# Editing an antibody Fv against an OmpR/PhoB-type domain

The target is a bacterial OmpR/PhoB-type domain-containing protein.

Target sequence: MGKLLLLTLNEQEENAIDKIISALADYIELETVQVVPASVLSFPGLEIKQNQRKVFQDGKEINLTRLEYNTLVLLASNPGIVFTQTQIFEAVWNMDSDSCHSSVVNVIYNLRKKIEPNSKNPTYIKTVLGVGYKFDI

Starting Fv, with heavy (HC) and light (LC) chains each numbered sequentially: VH: QITLKESGPTLVKPTQTLTLTCTFSGFSFTTSDVVISWIRQPPGKALEWLALIYYNDVKFNNPSLKSRLTVTKDTSKNQVVLTMTNMDPVDTATYYCARMEYDTGFGYWGQGTLVTVSS VL: DIQMTQSPSSLSTSVGDRVTITCRASQGILEYLAWYQQKPGKAPKLLIYEADALESGVASRFSGSGSGTDFTFTISSLQPEDVATYFCQQYRELPLTFGQGTKLEIK

Predicted structure:
Amino acid sequence: MGKLLLLTLNEQEENAIDKIISALADYIELETVQVVPASVLSFPGLEIKQNQRKVFQDGKEINLTRLEYNTLVLLASNPGIVFTQTQIFEAVWNMDSDSCHSSVVNVIYNLRKKIEPNSKNPTYIKTVLGVGYKFDI
Amino acid sequence: QITLKESGPTLVKPTQTLTLTCTFSGFSFTTSDVVISWIRQPPGKALEWLALIYYNDVKFNNPSLKSRLTVTKDTSKNQVVLTMTNMDPVDTATYYCARMEYDTGFGYWGQGTLVTVSS
Amino acid sequence: DIQMTQSPSSLSTSVGDRVTITCRASQGILEYLAWYQQKPGKAPKLLIYEADALESGVASRFSGSGSGTDFTFTISSLQPEDVATYFCQQYRELPLTFGQGTKLEIK
Repeated sequence: MGKLLLLTLNEQEENAIDKIISALADYIELETVQVVPASVLSFPGLEIKQNQRKVFQDGKEINLTRLEYNTLVLLASNPGIVFTQTQIFEAVWNMDSDSCHSSVVNVIYNLRKKIEPNSKNPTYIKTVLGVGYKFDI
Repeated sequence: QITLKESGPTLVKPTQTLTLTCTFSGFSFTTSDVVISWIRQPPGKALEWLALIYYNDVKFNNPSLKSRLTVTKDTSKNQVVLTMTNMDPVDTATYYCARMEYDTGFGYWGQGTLVTVSS
Repeated sequence: DIQMTQSPSSLSTSVGDRVTITCRASQGILEYLAWYQQKPGKAPKLLIYEADALESGVASRFSGSGSGTDFTFTISSLQPEDVATYFCQQYRELPLTFGQGTKLEIK
């Protein structure tokens, strides 16, 4: 089973990425490396200002819980990538895996209610039945 | 216009292997936005989900039947194929293929094909 | 596995009456529930998804409500063409599971 490594680096730590990749290259084959920008994620109708931890739907600020925000940033930073519930849980919850997958389903449900223009027909966060979730516009 | 149609034998003997083909049209099977699924209904009984498959061969079978079921696809022919081994008279049912688009339920169904398992 | 239990198993009522069918899930499914209509010899037809969203082209007399474990399907004024069996189905998780159905007839 593959493992996921996610790092969130501030602007002062961004140059560490090259060192981390170099350290891993001698030991494993890397298939994909995603670097999360320290700036703004912009999509039609949705804007995420990561330096402020603020989210805007059609220009109006939306209040998200810590888990909702971190889940949104995980997905929106990696458009088109399908994350399993286990992957989302391990990346967003303090890496303690004693919680059940229903926590992820509940967070996605509530997140959609807040950011989707119509949560019954989501345009940002989409379910891949049996697999997980993706951000796909 | 989206269509699905089941084809295959209507009579199968016990222990034989059933192969059903779903031929579909009117949509692209090229993204994870849609799934094609097999669902059966014994006469007068509830629907039972059997299996589903995505465009990239990611697939899931009902655990109650998992060793008996194989689902495959041939994208060039717009076909999804169900294979079910060791048929028994209790497997007599109408077999449907159906399409679900992400969170909206099964909006498109084939007409179904009745498969009778009998000596 | 999530079991879906419908009530009643059959119902006989008059044209113009309000019809109510319930569906209970053995564990919480949020709003990931669909309702289907099936006429004899035909495939199921999707009426409602995500508990209360009406599928395109479906008559407005059909509606759904509920969340969690308890769900209700309603026909506001029964029409002759509504004679059918109605099924609920959860899609919160695999395996997908269906209710046993409610057969609706006209007196």

All structures and binding outcomes here are computed predictions rather than measurements.

## Design 1: HC Y102G

With the starting Fv as the parent sequence, what happens when this CDR-H3 tyrosine loses its side chain?

Result: HC Y102G is predicted to destabilize the complex. The tyrosine rests against target P122, while the glycine variant cannot be placed reliably. In this sequence context, lost packing or added loop flexibility may be responsible.

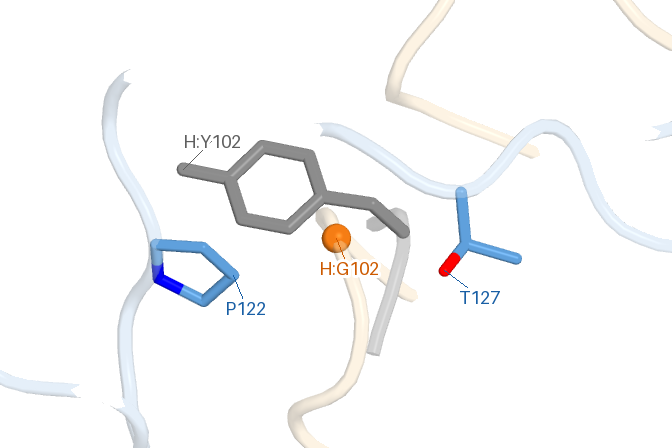
HC Y102G near target P122 and T127, with the old side chain gray, the new residue orange and target residues blue. In every panel, a dashed line is a polar contact in that particular model; some don't hold up in repeat predictions, and the text doesn't count them.

## Design 2: HC Y54N

How does a small amide compare with an aromatic ring in CDR-H2?

Result: HC Y54N is expected to reduce affinity sharply. The tyrosine packs against target V128 and hydrogen-bonds to the backbone of target L129. Asparagine's contacts are uncertain, but it probably covers less of this nonpolar patch, a loss these surroundings may not offset.

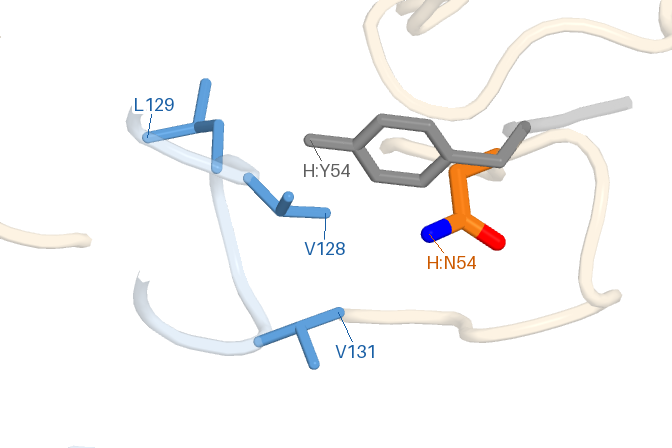
HC Y54N beside target V128, L129 and V131.

## Design 3: HC S32Y + LC E31L + LC A53Q

What follows when two small residues grow and an acidic one turns nonpolar?

Result: Together, the edits are predicted to destabilize the complex. In the parent sequence, HC S32 touches target V128 and hydrogen-bonds to K134. LC E31 hydrogen-bonds to target Y109 and forms salt bridges with K113 and K120, and LC A53 also touches that K120. Leucine cannot make those polar bonds, a plausible cost, but the variant has no dependable binding geometry and no edit is isolated.

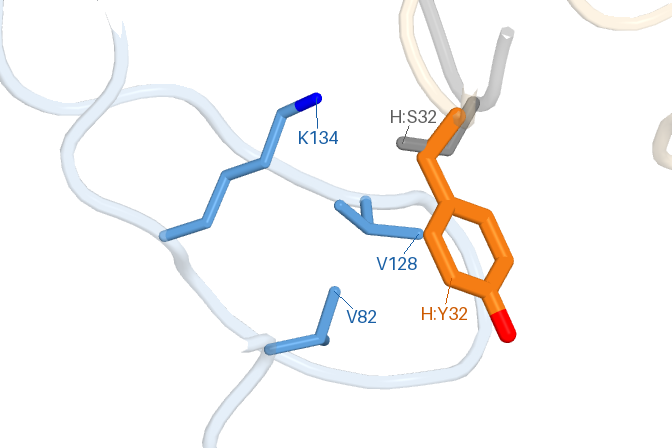
HC S32Y with target V82, V128 and K134.

## Design 4: HC F60Y

What does one added hydroxyl do in CDR-H2?

Result: HC F60Y is predicted to destabilize the complex severely. Phenylalanine lies against target G130 and V131, where glycine's lack of a side chain allows a close approach. The hydroxyl may crowd this spot or be buried without a partner, though no trustworthy structure shows which.

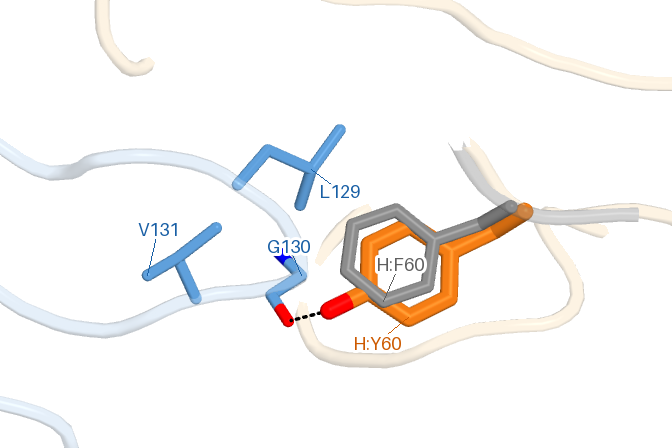
HC F60Y next to target L129, G130 and V131.

## Design 5: HC F60G + LC Y32H

What if that phenylalanine becomes glycine while a CDR-L1 tyrosine becomes histidine?

Result: This pair is expected to reduce affinity greatly. Glycine removes the ring covering target G130 and V131, and histidine may miss the hydrogen bond that LC Y32 makes to target R112. Either could matter, and the new arrangement is unresolved.

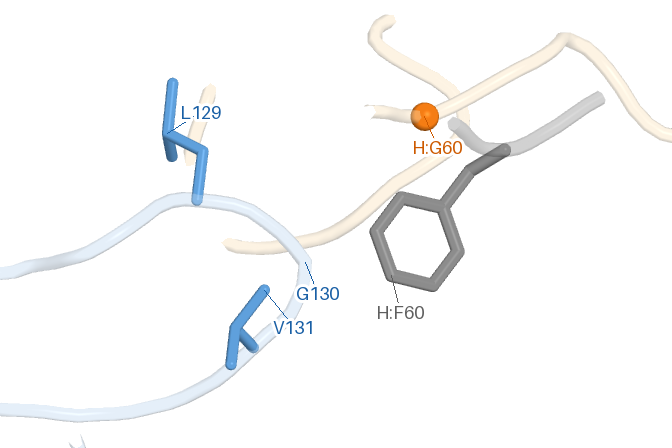
HC F60G with target L129, G130 and V131.

## Design 6: LC E50D

How does a shorter side chain of the same charge fare in CDR-L2?

Result: LC E50D is predicted to destabilize the complex strongly. The glutamate lies against target K120 and shares a backbone hydrogen bond with it. The variant yields no reliable placement, but the outcome suggests that reach or loop shape matters beyond charge.

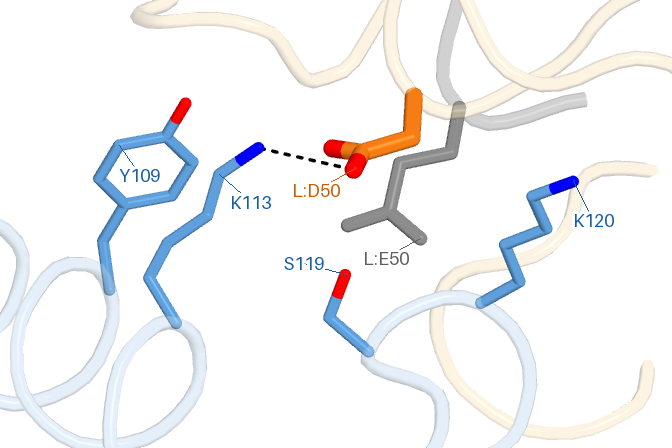
LC E50D near target Y109, K113, S119 and K120.

## Design 7: HC V35N

What comes of making a CDR-H1 valine polar?

Result: HC V35N is expected to enhance affinity, and it joins the parent sequence. Valine has no persistent target contact, and asparagine only grazes target L129. So faint a contact does not explain the gain; the amide might support neighboring loops.

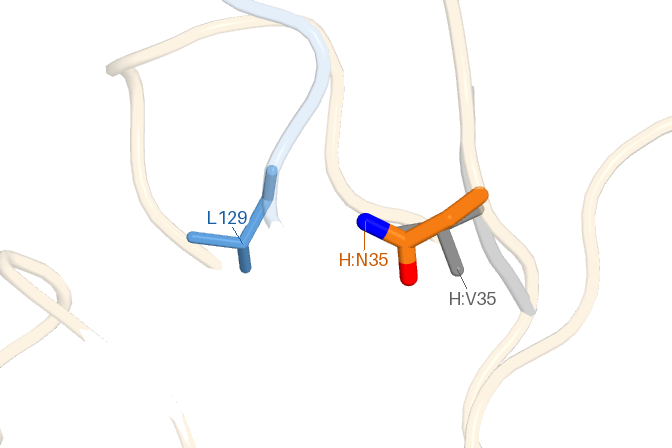
HC V35N near target L129.

## Design 8: HC Y102G + HC T104S + LC Y91M

What happens when two CDR-H3 residues shrink and a CDR-L3 tyrosine becomes methionine?

Result: The combination is predicted to stabilize the complex, and all three edits carry forward. HC Y102, which now leans on target K126, gives way to a glycine that brushes target T127 and L129. HC 104 makes no lasting contact either way, and LC 91 still just reaches target L129.

Elsewhere, HC D33 gains packing against target K134 and escapes the like charge of D136. However, HC S32 loses its packing with target V128, and HC D103 its salt bridge to target R112. Since HC Y102G alone is unfavorable in Design 1, its effect may depend on HC N35 or the accompanying edits.

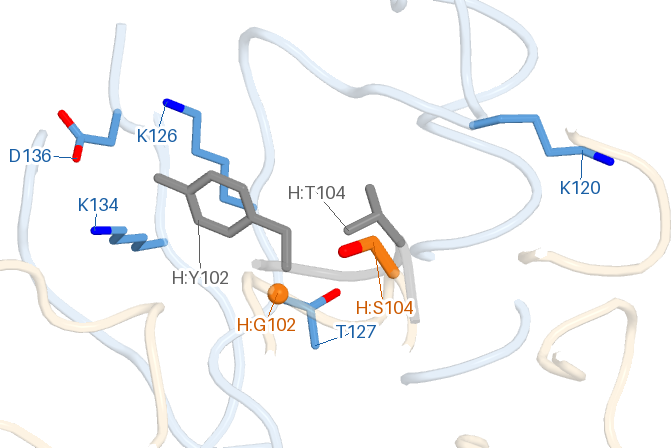
HC Y102G + HC T104S with target K120, K126, T127, K134 and D136.

## Design 9: HC S32A + HC G102R + LC Y32A

How does the Fv respond to an arginine in CDR-H3 and an alanine in each CDR1?

Result: These edits are expected to reduce affinity substantially. The alanines remove the HC S32 hydroxyl, at a position hydrogen-bonded to target K134, and the LC Y32 ring, which skims target V105, Y109 and R112. Arginine adds bulk and positive charge where glycine lightly meets target T127 and L129. That may suit this lysine-rich surface poorly, but the new geometry is uncertain and the effects cannot be separated.

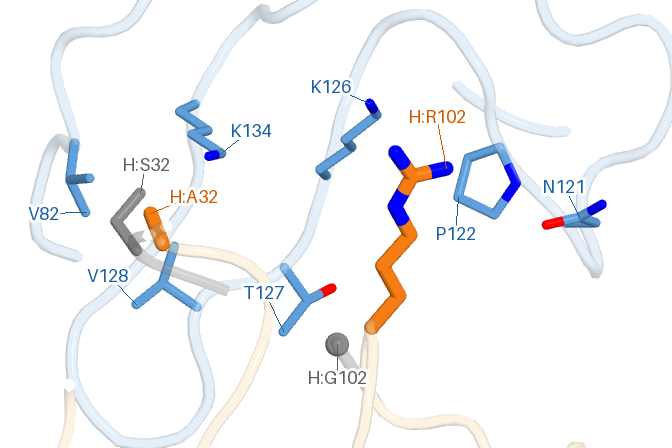
HC S32A + HC G102R, overlaid on the earlier design's pose, near target K126, T127, V128 and K134.

## Design 10: HC V34G + HC G102Y + LC M91Y

What if both original tyrosines return alongside a new CDR-H1 glycine?

Result: The trio is predicted to destabilize the complex markedly. HC Y102 again meets target K126, LC 91 still grazes target L129, and HC 34 has no steady contact before or after. HC D103 and LC Y32 regain their bonds to target R112, while HC D33 loses its packing against target K134. These contacts hardly explain so large a setback; altered loop conformation might.

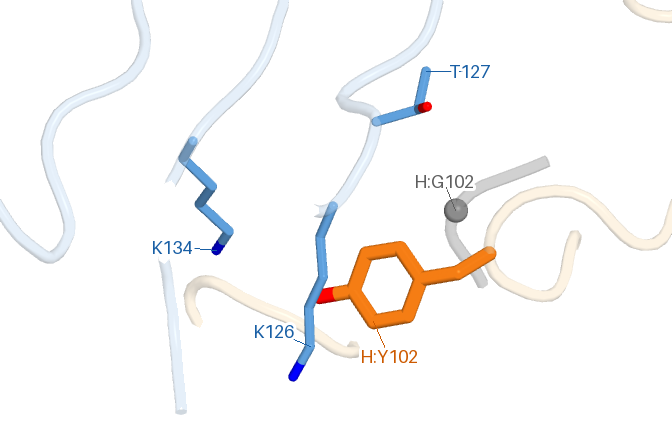
HC G102Y beside target K126, T127 and K134.

## Design 11: HC Y54N + LC E55H

How does HC Y54N fare in the current parent sequence, paired with a CDR-L2 histidine?

Result: Expected affinity is essentially unchanged, and neither edit is kept. Asparagine gives up tyrosine's packing and backbone hydrogen bond, only brushing target V128, L129 and V131. LC 55 has no stable target contact in either form.

HC L52, Y55 and V58 gain packing against target L129, V128 and V131, respectively. Meanwhile, HC S32 loses its bond to target K134, HC F60 its packing with target V131, and LC L94 its packing with target G130. Compensation by neighbors may explain the contrast with Design 2.

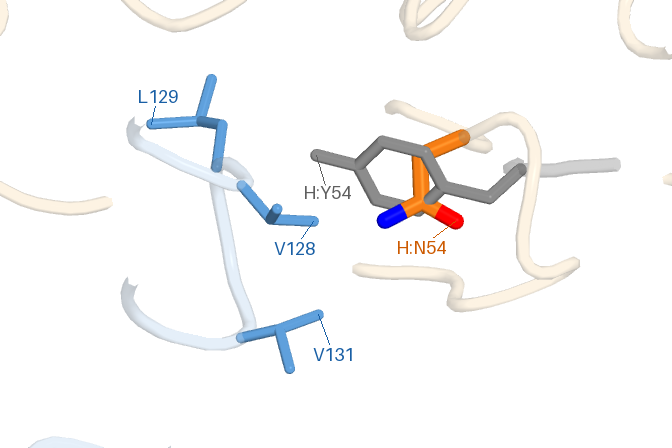
HC Y54N with target V128, L129 and V131.

## Design 12: HC M100G + LC E55H

What if the same histidine accompanies removal of a CDR-H3 methionine side chain?

Result: The two edits are predicted to stabilize the complex, and both enter the parent sequence. Glycine gives up methionine's contact with target L129, which HC L52 now packs against, and LC 55 still makes no steady contact. HC S32 regains target V128, while HC D33 loses packing with target K134 and again nears D136. Less bulk may let the loops settle around target L129, though neither edit is tested alone.

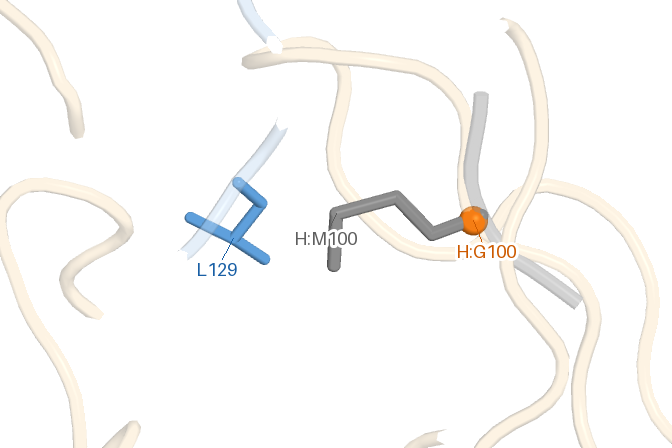
HC M100G near target L129.

## Design 13: LC L30Q + LC A53S

What is the effect of making two nonpolar LC residues polar?

Result: This pair is expected to reduce affinity steeply. Leucine spans target V105, N106 and Y109 on a helix, and glutamine trades that packing for a hydrogen bond to N106. Serine touches target K120 more lightly than alanine, and LC E31 loses its salt bridge to target K113. The new bond apparently cannot repay these losses.

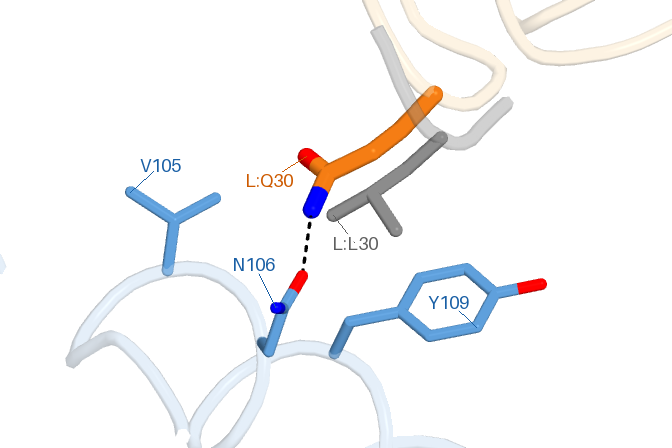
LC L30Q beside target V105, N106 and Y109.

## Design 14: HC Y54W

How does a larger aromatic ring do at HC 54?

Result: HC Y54W is predicted to destabilize the complex. Tryptophan keeps both the contact with target V128 and the hydrogen bond to the L129 backbone, and adds packing against L129. The contacts do not account for the decline, though the larger ring may strain its surroundings.

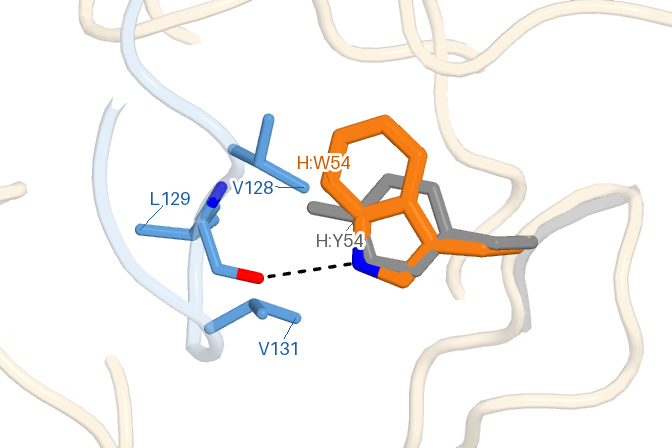
HC Y54W next to target V128, L129 and V131.

## HC V35N + HC M100G + HC Y102G + HC T104S + LC E55H + LC Y91M

Design 12 is the best overall. Its accumulated edits are expected to enhance affinity greatly over the starting Fv, and its interface is modelled with confidence.

Final sequence: VH: QITLKESGPTLVKPTQTLTLTCTFSGFSFTTSDVNISWIRQPPGKALEWLALIYYNDVKFNNPSLKSRLTVTKDTSKNQVVLTMTNMDPVDTATYYCARGEGDSGFGYWGQGTLVTVSS VL: DIQMTQSPSSLSTSVGDRVTITCRASQGILEYLAWYQQKPGKAPKLLIYEADALHSGVASRFSGSGSGTDFTFTISSLQPEDVATYFCQQMRELPLTFGQGTKLEIK

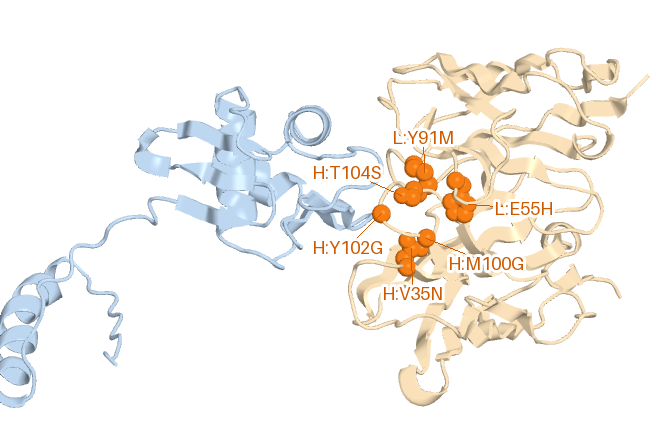
The whole final complex, with the target pale blue, the binder pale orange and side chains that differ from the start as orange spheres.

## What this target wants

The predictions favor nonpolar cover over target V128 to V131, supplied by HC L52, Y54 and F60 and LC L94 and L96. HC 60 does best as phenylalanine, while the need for tyrosine at HC 54 appears to depend on context. On the helix bearing target V105 and Y109, they favor leucine at LC 30 and tyrosine at LC 32, though both are edited only in combinations.

Acidic side chains meet the target's basic ones: LC E31 at K113 and K120, LC E50 and D52 at K120, HC D103 at R112, and HC D33 at K134, which also bonds to the small, polar HC S32. Near target L129, the predictions favor HC N35 and, alongside their companion edits, glycines at HC 100 and 102.

They disfavor a hydroxyl on HC F60, tryptophan at HC 54, a shorter acid at LC 50, and combinations that make LC 30 polar or remove the charge at LC 31.